# Designing a nanobody against a bacterial antitoxin

The target is a bacterial antitoxin: MAPGQGVKPMKWIEADPEHLGGKPRVTGTRISIAFLLESLGAGMTIPEIVGAYATLTEEAVRGALEELAHSKELAASG

The binder starts as this nanobody: QVQLQESGGGLVQAGGSLRLSCAASGNADGLGRFGWYRQAPGKERELVASILFYTHTNYADSVKGRFTISRDNAKNTVYLQMNSLKPEDTAVYYCAAADVSSSKPRFRRPSGYDYWGQGTQVTVSS

Folding the sequences together gives this model.
Amino acid sequence: MAPGQGVKPMKWIEADPEHLGGKPRVTGTRISIAFLLESLGAGMTIPEIVGAYATLTEEAVRGALEELAHSKELAASG
Amino acid sequence: QVQLQESGGGLVQAGGSLRLSCAASGNADGLGRFGWYRQAPGKERELVASILFYTHTNYADSVKGRFTISRDNAKNTVYLQMNSLKPEDTAVYYCAAADVSSSKPRFRRPSGYDYWGQGTQVTVSS
């Protein structure tokens, strides 16, 4: 694995060992990335998800999705 | 740490109505999804209705237009209003819930729910 790939800080996804056992979540929230993805897969729209949780913004959700897509592409190229 | 308690089941004639309740207690503040499942004798447990957060609902085709799921966040209580009941609706009804922090949610499968109630019997006579 090349240095710098996959280790850049994510703005919208955080995995803090002191919260949720280090499981990935949307920065500043208790919402796991897995729960976000399953909610979208169940047919929930981004505005609906954001409206359900005061700590979420569309920017955070879209940013997290973009960071996930970028991470997957980097891991696939390694 | 979360307990779910169903109530409101019973015996009702076809065409009648019942309202089921599911009260969540304990560390219930993070529950982001609730589901009602039912299981008739000799059959697999099946999804009846689900609610994600407070407003996003989904229903089994067999109950659409007759059943309504809703959630009261002030009481951490979920309801299933069952109208126009049929003998085919006879089953044990179970409440299920998942936390927003869950790492393995599978919202359309029983395995994706972290907590389950004991069940309440609904019997619809013809």
């Amino acid at each position: 694995m090349a240095p710098g790939q996959g280790v850049k800080p994510m703005k919208w996804i955080e995995a803090d060992p002191e919260h949720l056992g280090g499981k990935p979540r949307v920065t500043g929230t208790r919402i796991s990335i897995a729960f976000l993805l399953e909610s979208l897969g169940a047919g929930m729209t981004i505005p609906e998800i954001v409206g359900a949780y005061a700590t979420l913004t569309e920017e955070a959700v879209r940013g997290a999705l973009e960071e996930l897509a970028h991470s997957k592409e980097l891991a696939a190229s390694g | 740490q979360v307990q779910l308690q169903e109530s409101g089941g019973g015996l009702v004639q076809a065409g009648g109505s019942l309202r089921l309740s599911c009260a969540a207690s304990g560390n219930a503040d993070g529950l982001g999804r609730f589901g009602w499942y039912r299981q008739a004798p000799g059959k697999e447990r099946e999804l009846v209705a689900s609610i994600l957060f407070y407003t996003h609902t989904n229903y089994a085709d067999s109950v659409k237009g007759r059943f309504t799921i809703s959630r009261d966040n002030a009481k951490n209580t979920v309801y299933l209003q069952m109208n126009s009941l049929k003998p085919e609706d006879t089953a044990v009804y179970y409440c299920a819930a998942a936390d927003v922090s869950s790492s393995k949610p599978r919202f359309r499968r029983p395995s994706g729910y972290d907590y389950w109630g004991q069940g309440t019997q609904v019997t619809v006579s013809s």

All structures and outcomes here come from computed predictions, not laboratory measurements.

## 1. F107K

Binder F107, in CDR3, rests against target F35 and E38. Can lysine take its place? The design scores far below the start, with no reliable pose. A possible charge pair with E38 apparently cannot make up for losing a hydrophobic side chain.

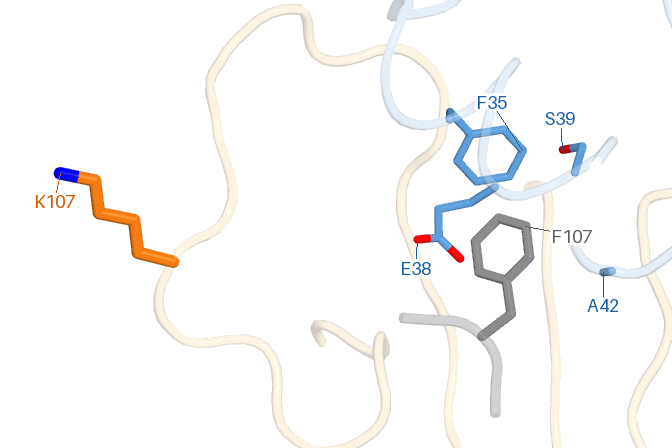
F107K laid onto the earlier pose, with the old side chain gray, the new one orange, and target F35, E38, S39 and A42 blue. In every panel, a dashed line is a polar contact in that particular model; the text counts only contacts that most of the models share.

## 2. F53N

What if CDR2's F53, which touches target F35, M44 and A52, becomes asparagine? The replacement is predicted to be tolerated, but is not kept. Asparagine retains the F35 and M44 contacts and hydrogen-bonds to target S39 and Y53, perhaps offsetting the lost ring.

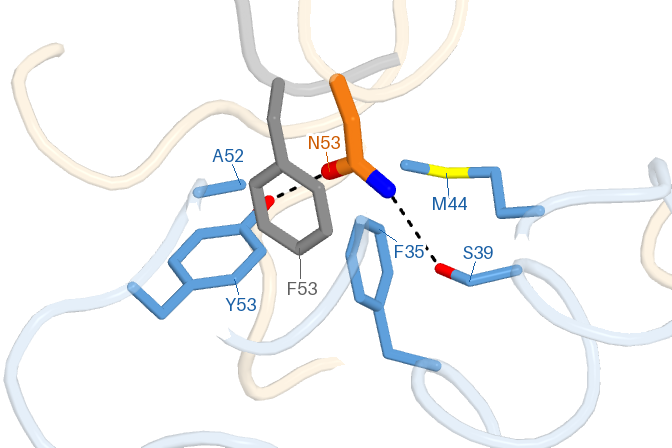
F53N with target F35, S39, M44, A52 and Y53.

## 3. F53R

How does arginine fare in that same spot? It scores below the start, and its placement is uncertain. This largely nonpolar patch may accept a small neutral group more readily than a long, charged one.

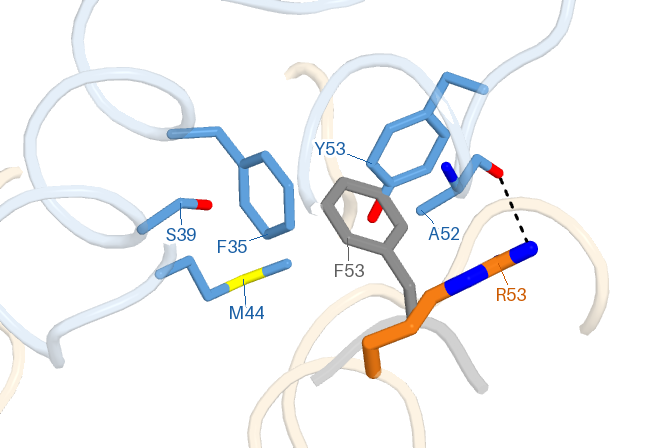
F53R with target F35, S39, M44, A52 and Y53.

## 4. F107L

Could leucine stand in for binder F107 beside target F35 and E38? It scores level with the start, which stays in place. Leucine makes no lasting contact, so the ring seems dispensable here, and lysine's trouble may lie in its charge.

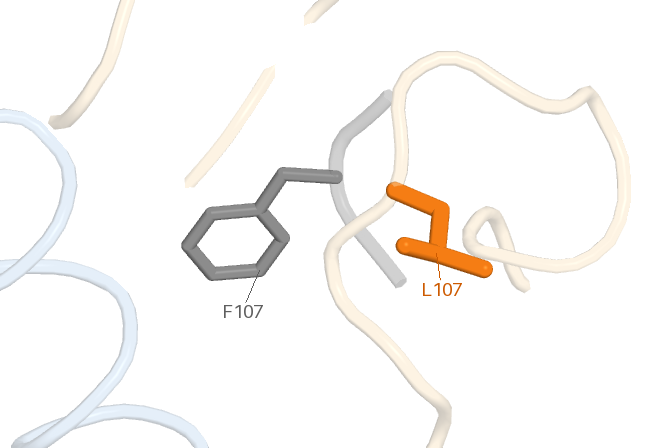
F107L, with the old binder laid onto the new pose.

## 5. S103N

CDR3's S103 lies against target K23. What does asparagine do there? It is predicted to be advantageous and is carried forward. The K23 contact persists, while binder H56 gains a hydrogen bond to target A42's backbone and binder V100 reaches target R30, suggesting an indirect benefit.

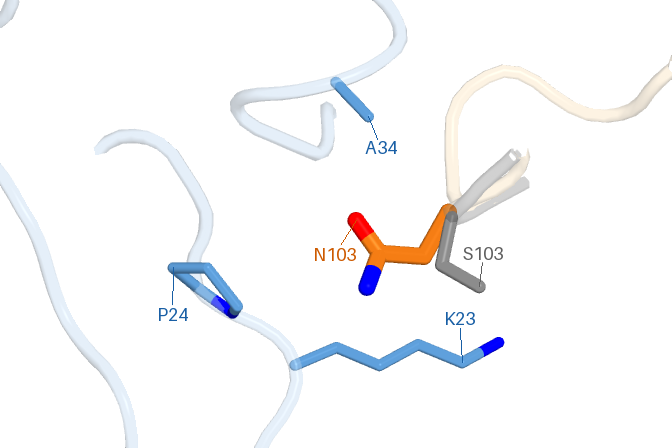
S103N with target K23, P24 and A34.

## 6. G30D+L52I+N103F

CDR1's G30 grazes target R30, CDR2's L52 meets target F35, S39 and M44, and binder N103 touches target K23. What if all three change? The design scores above the best design so far and succeeds it.

Binder D30 forms a salt bridge with target R30 and a hydrogen bond to target Y53, while I52 and F103 keep their predecessors' partners. The charge pair is a plausible contributor, though this design cannot separate the effects.

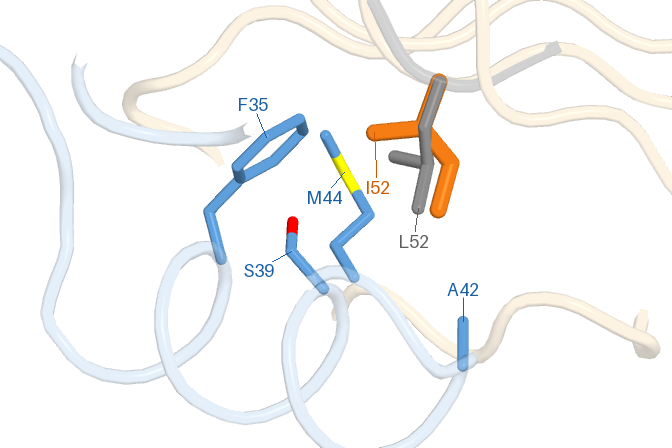
L52I with target F35, S39, A42 and M44.

## 7. G32D+S101F+K104R

Binder G32 skims target F35, binder S101 touches target L20 and hydrogen-bonds to target R30, and binder K104 has no stable partner. Is there room for larger residues? The combination is predicted to be severely damaging and yields no dependable pose. Charge beside F35 or a lost serine hydrogen bond could be responsible.

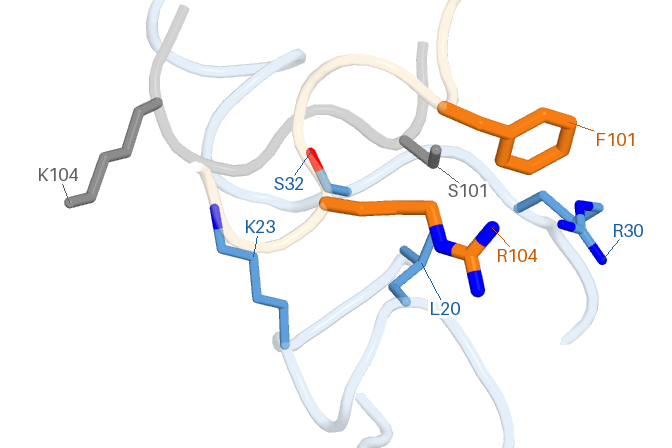
S101F and K104R with target L20, K23, R30 and S32.

## 8. R33Y+I52L+F53I+H56T

Binder R33, I52 and F53 all contact target F35, while binder H56 lies along target A42, G43 and M44. Can this face be remodelled at once? The result falls far below the best design so far. Without a trustworthy pose, disrupted packing around F35 and M44 is only a guess.

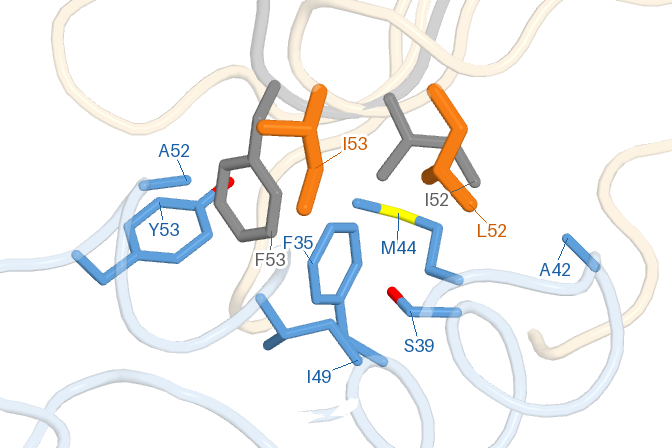
F53I and I52L with target F35, S39, A42, M44, I49, A52 and Y53.

## 9. I52L+S101A+F103N

Binder I52 meets target F35, S39 and M44, binder S101 bonds to target R30, and binder F103 touches target K23. What comes of two reversions and an alanine? They are predicted to be tolerated, but are not adopted. L52 and N103 keep the same partners, and A101 still touches R30, so the serine's hydrogen bond appears optional.

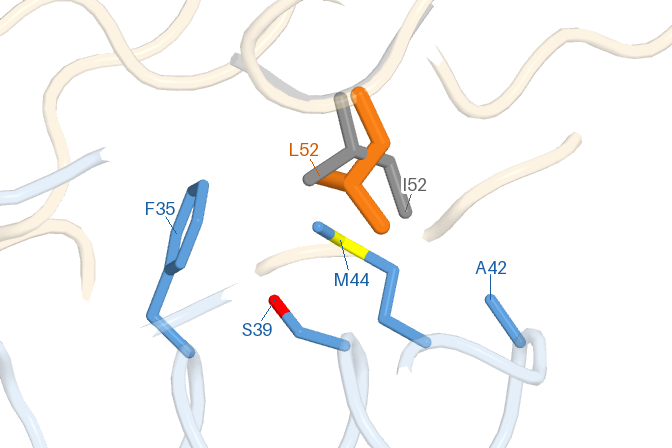
I52L with target F35, S39, A42 and M44.

## 10. R33A+T55S+F103S+R108Y

Binder R33 and F103 touch target F35 and K23 respectively, while binder T55 and R108 lack steady partners. How does replacing all four turn out? It is predicted to be advantageous, and all four are kept.

A33 and S103 preserve those contacts, S55 stays unengaged, Y108 brushes target A42, and binder F107 gains target S39. Removing two bulky, charged arginines may suit this hydrophobic surface, but no single replacement can take the credit.

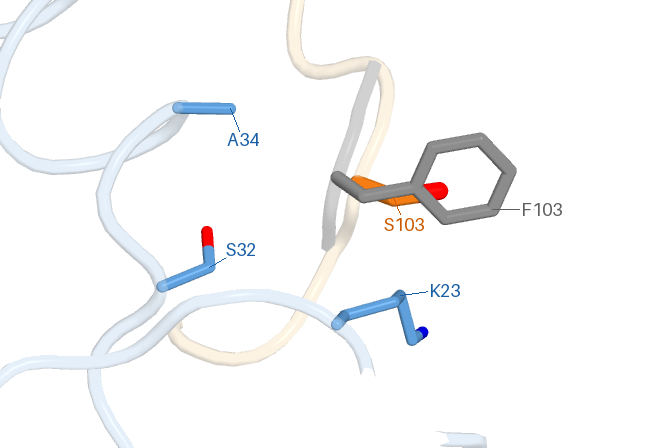
F103S with target K23, S32 and A34.

## 11. I52P

Binder I52 now leans on target M44. Will proline serve? It scores far below the best design so far. Proline only grazes target A42 and Y53, binder F53 loses target F35, and binder D30 loses target Y53. Its constrained backbone, lacking an amide hydrogen, probably distorts CDR2.

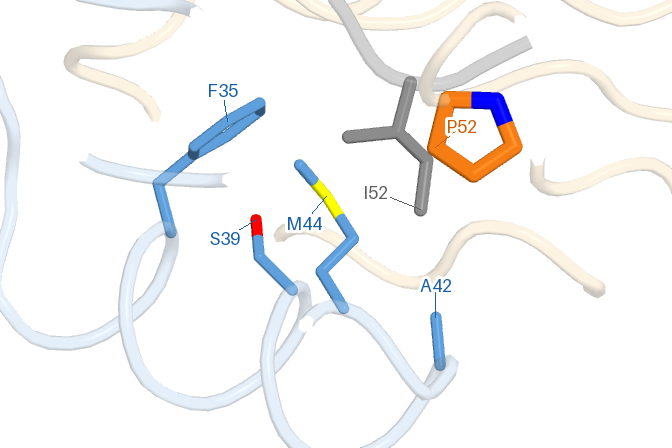
I52P with target F35, S39, A42 and M44.

## 12. A98I

CDR3's A98 scarcely reaches target F35. What does the larger isoleucine do? It scores above the best design so far and is retained. Binder I98 and I52 both now press on F35, and binder F107 reaches target A42. The branched side chain likely fills a gap beside the target's ring.

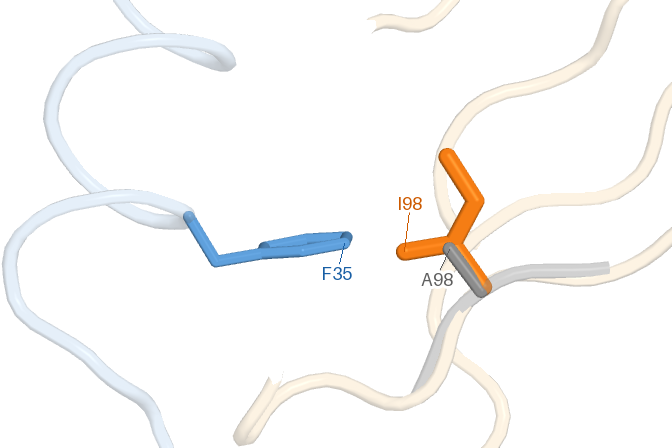
A98I with target F35.

## 13. D30G

Binder D30 pairs with target R30 and hydrogen-bonds to target Y53. What happens without its side chain? The reversion is predicted to be tolerated, though D30 stays. Glycine hardly contacts R30, so these polar bonds seem to add little at this stage.

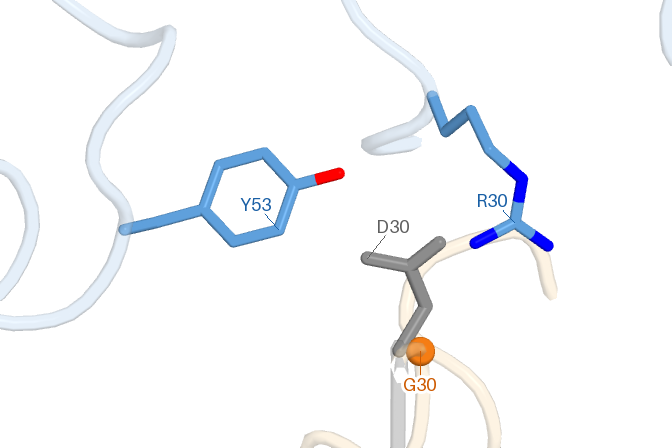
D30G with target R30 and Y53.

## 14. G32L+H56F+S102G+F107L

Binder G32 skims target F35, and binder H56 and S102 hydrogen-bond to target A42 and S32 respectively. Binder F107 spans target F35, E38, S39 and A42. Do nonpolar replacements suit these sites? Together they are predicted to be damaging.

L32 packs against target I31 and F35, and F56 reaches target E48, but both hydrogen bonds vanish and L107 holds only E38. Binder D99 also loses its salt bridge to target R30. These losses may outweigh the added packing.

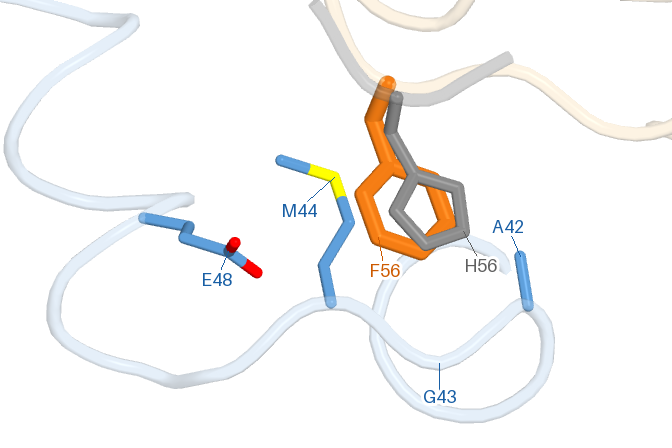
H56F with target A42, G43, M44 and E48.

## 15. D30P+S102Y+F107L+Y108R

Binder D30 and S102 bond to target R30 and S32 respectively, while binder F107 covers the helix around target E38 and binder Y108 brushes target A42. What if all four are exchanged? The design scores far below the best design so far.

P30 gives up the salt bridge, L107 retains only E38 and R108 disengages, though Y102 keeps the backbone bond. Since D30G and F107L were each tolerated earlier, proline's rigidity or the other replacements may matter more.

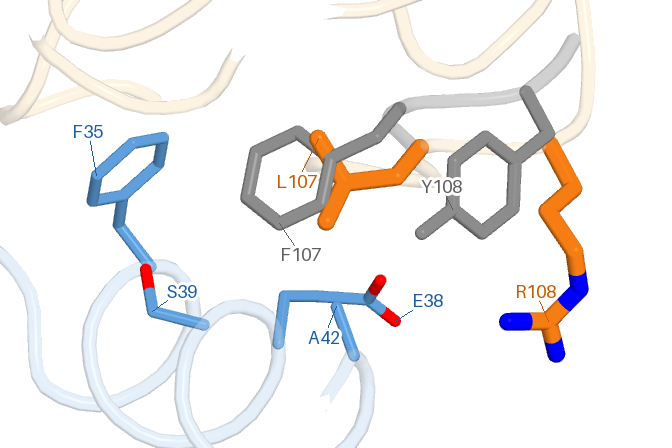
F107L and Y108R with target F35, E38, S39 and A42.

## 16. D30K+I52M+S101M

Binder D30 and S101 both bond to target R30, and binder I52 sits against target F35 and M44. How do longer side chains fare? They are predicted to be strongly damaging. M52 adds target E38 and S39, but K30 has no stable partner, M101 loses the hydrogen bond, and binder D99's salt bridge breaks. Lysine may repel R30 in a way glycine does not.

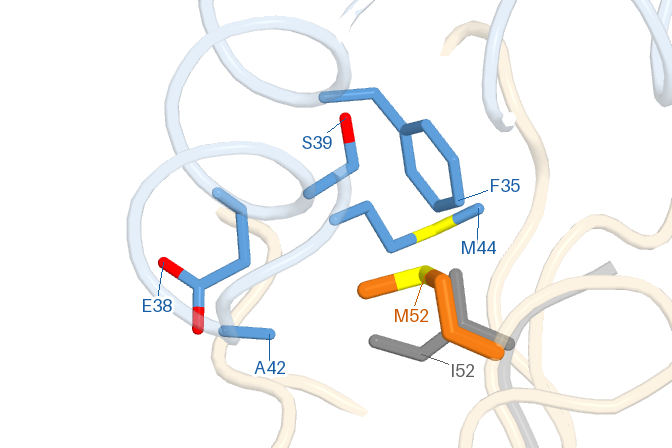
I52M with target F35, E38, S39, A42 and M44.

## 17. N58R

CDR2's N58 makes no consistent contact. Does arginine change anything? It scores about level with the best design so far and is not kept. Arginine finds no partner either, probably because this position lies outside the interface.

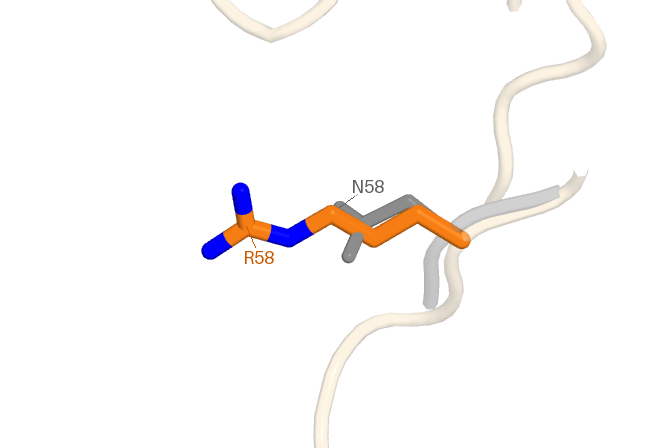
N58R in close-up.

## What this target wants

The overall best is design 12, which scores far above the start and carries G30D+R33A+L52I+T55S+A98I+R108Y: QVQLQESGGGLVQAGGSLRLSCAASGNADDLGAFGWYRQAPGKERELVASIIFYSHTNYADSVKGRFTISRDNAKNTVYLQMNSLKPEDTAVYYCAAIDVSSSKPRFYRPSGYDYWGQGTQVTVSS

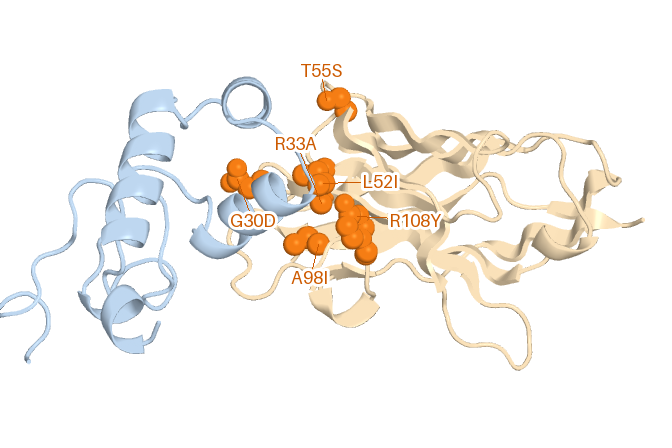
The final complex, with the target pale blue, the binder pale orange and side chains that differ from the start as orange spheres.

The predictions favor a hydrophobic collar around target F35, built from binder A33, I52, F53, I98, V100, P105 and F107. The clearest single gain in packing comes from isoleucine at 98. Leucine at 52 or 107 and asparagine at 53 are tolerated in earlier designs.

Around this core, the favored designs keep binder H56 bonded to target A42, acidic binder D99 paired with target R30, and the backbone of binder V100 and S102 bonded to target S32. Binder position 30 accepts aspartate or glycine, 101 suits small residues, and 103 accommodates several kinds.

The predictions argue against proline at binder position 52 and positive charge at 53 or 107. Less certainly, because these appear only in combinations, they also disfavor lysine or proline at 30, bulk at 32 or 101, and replacing H56 or S102.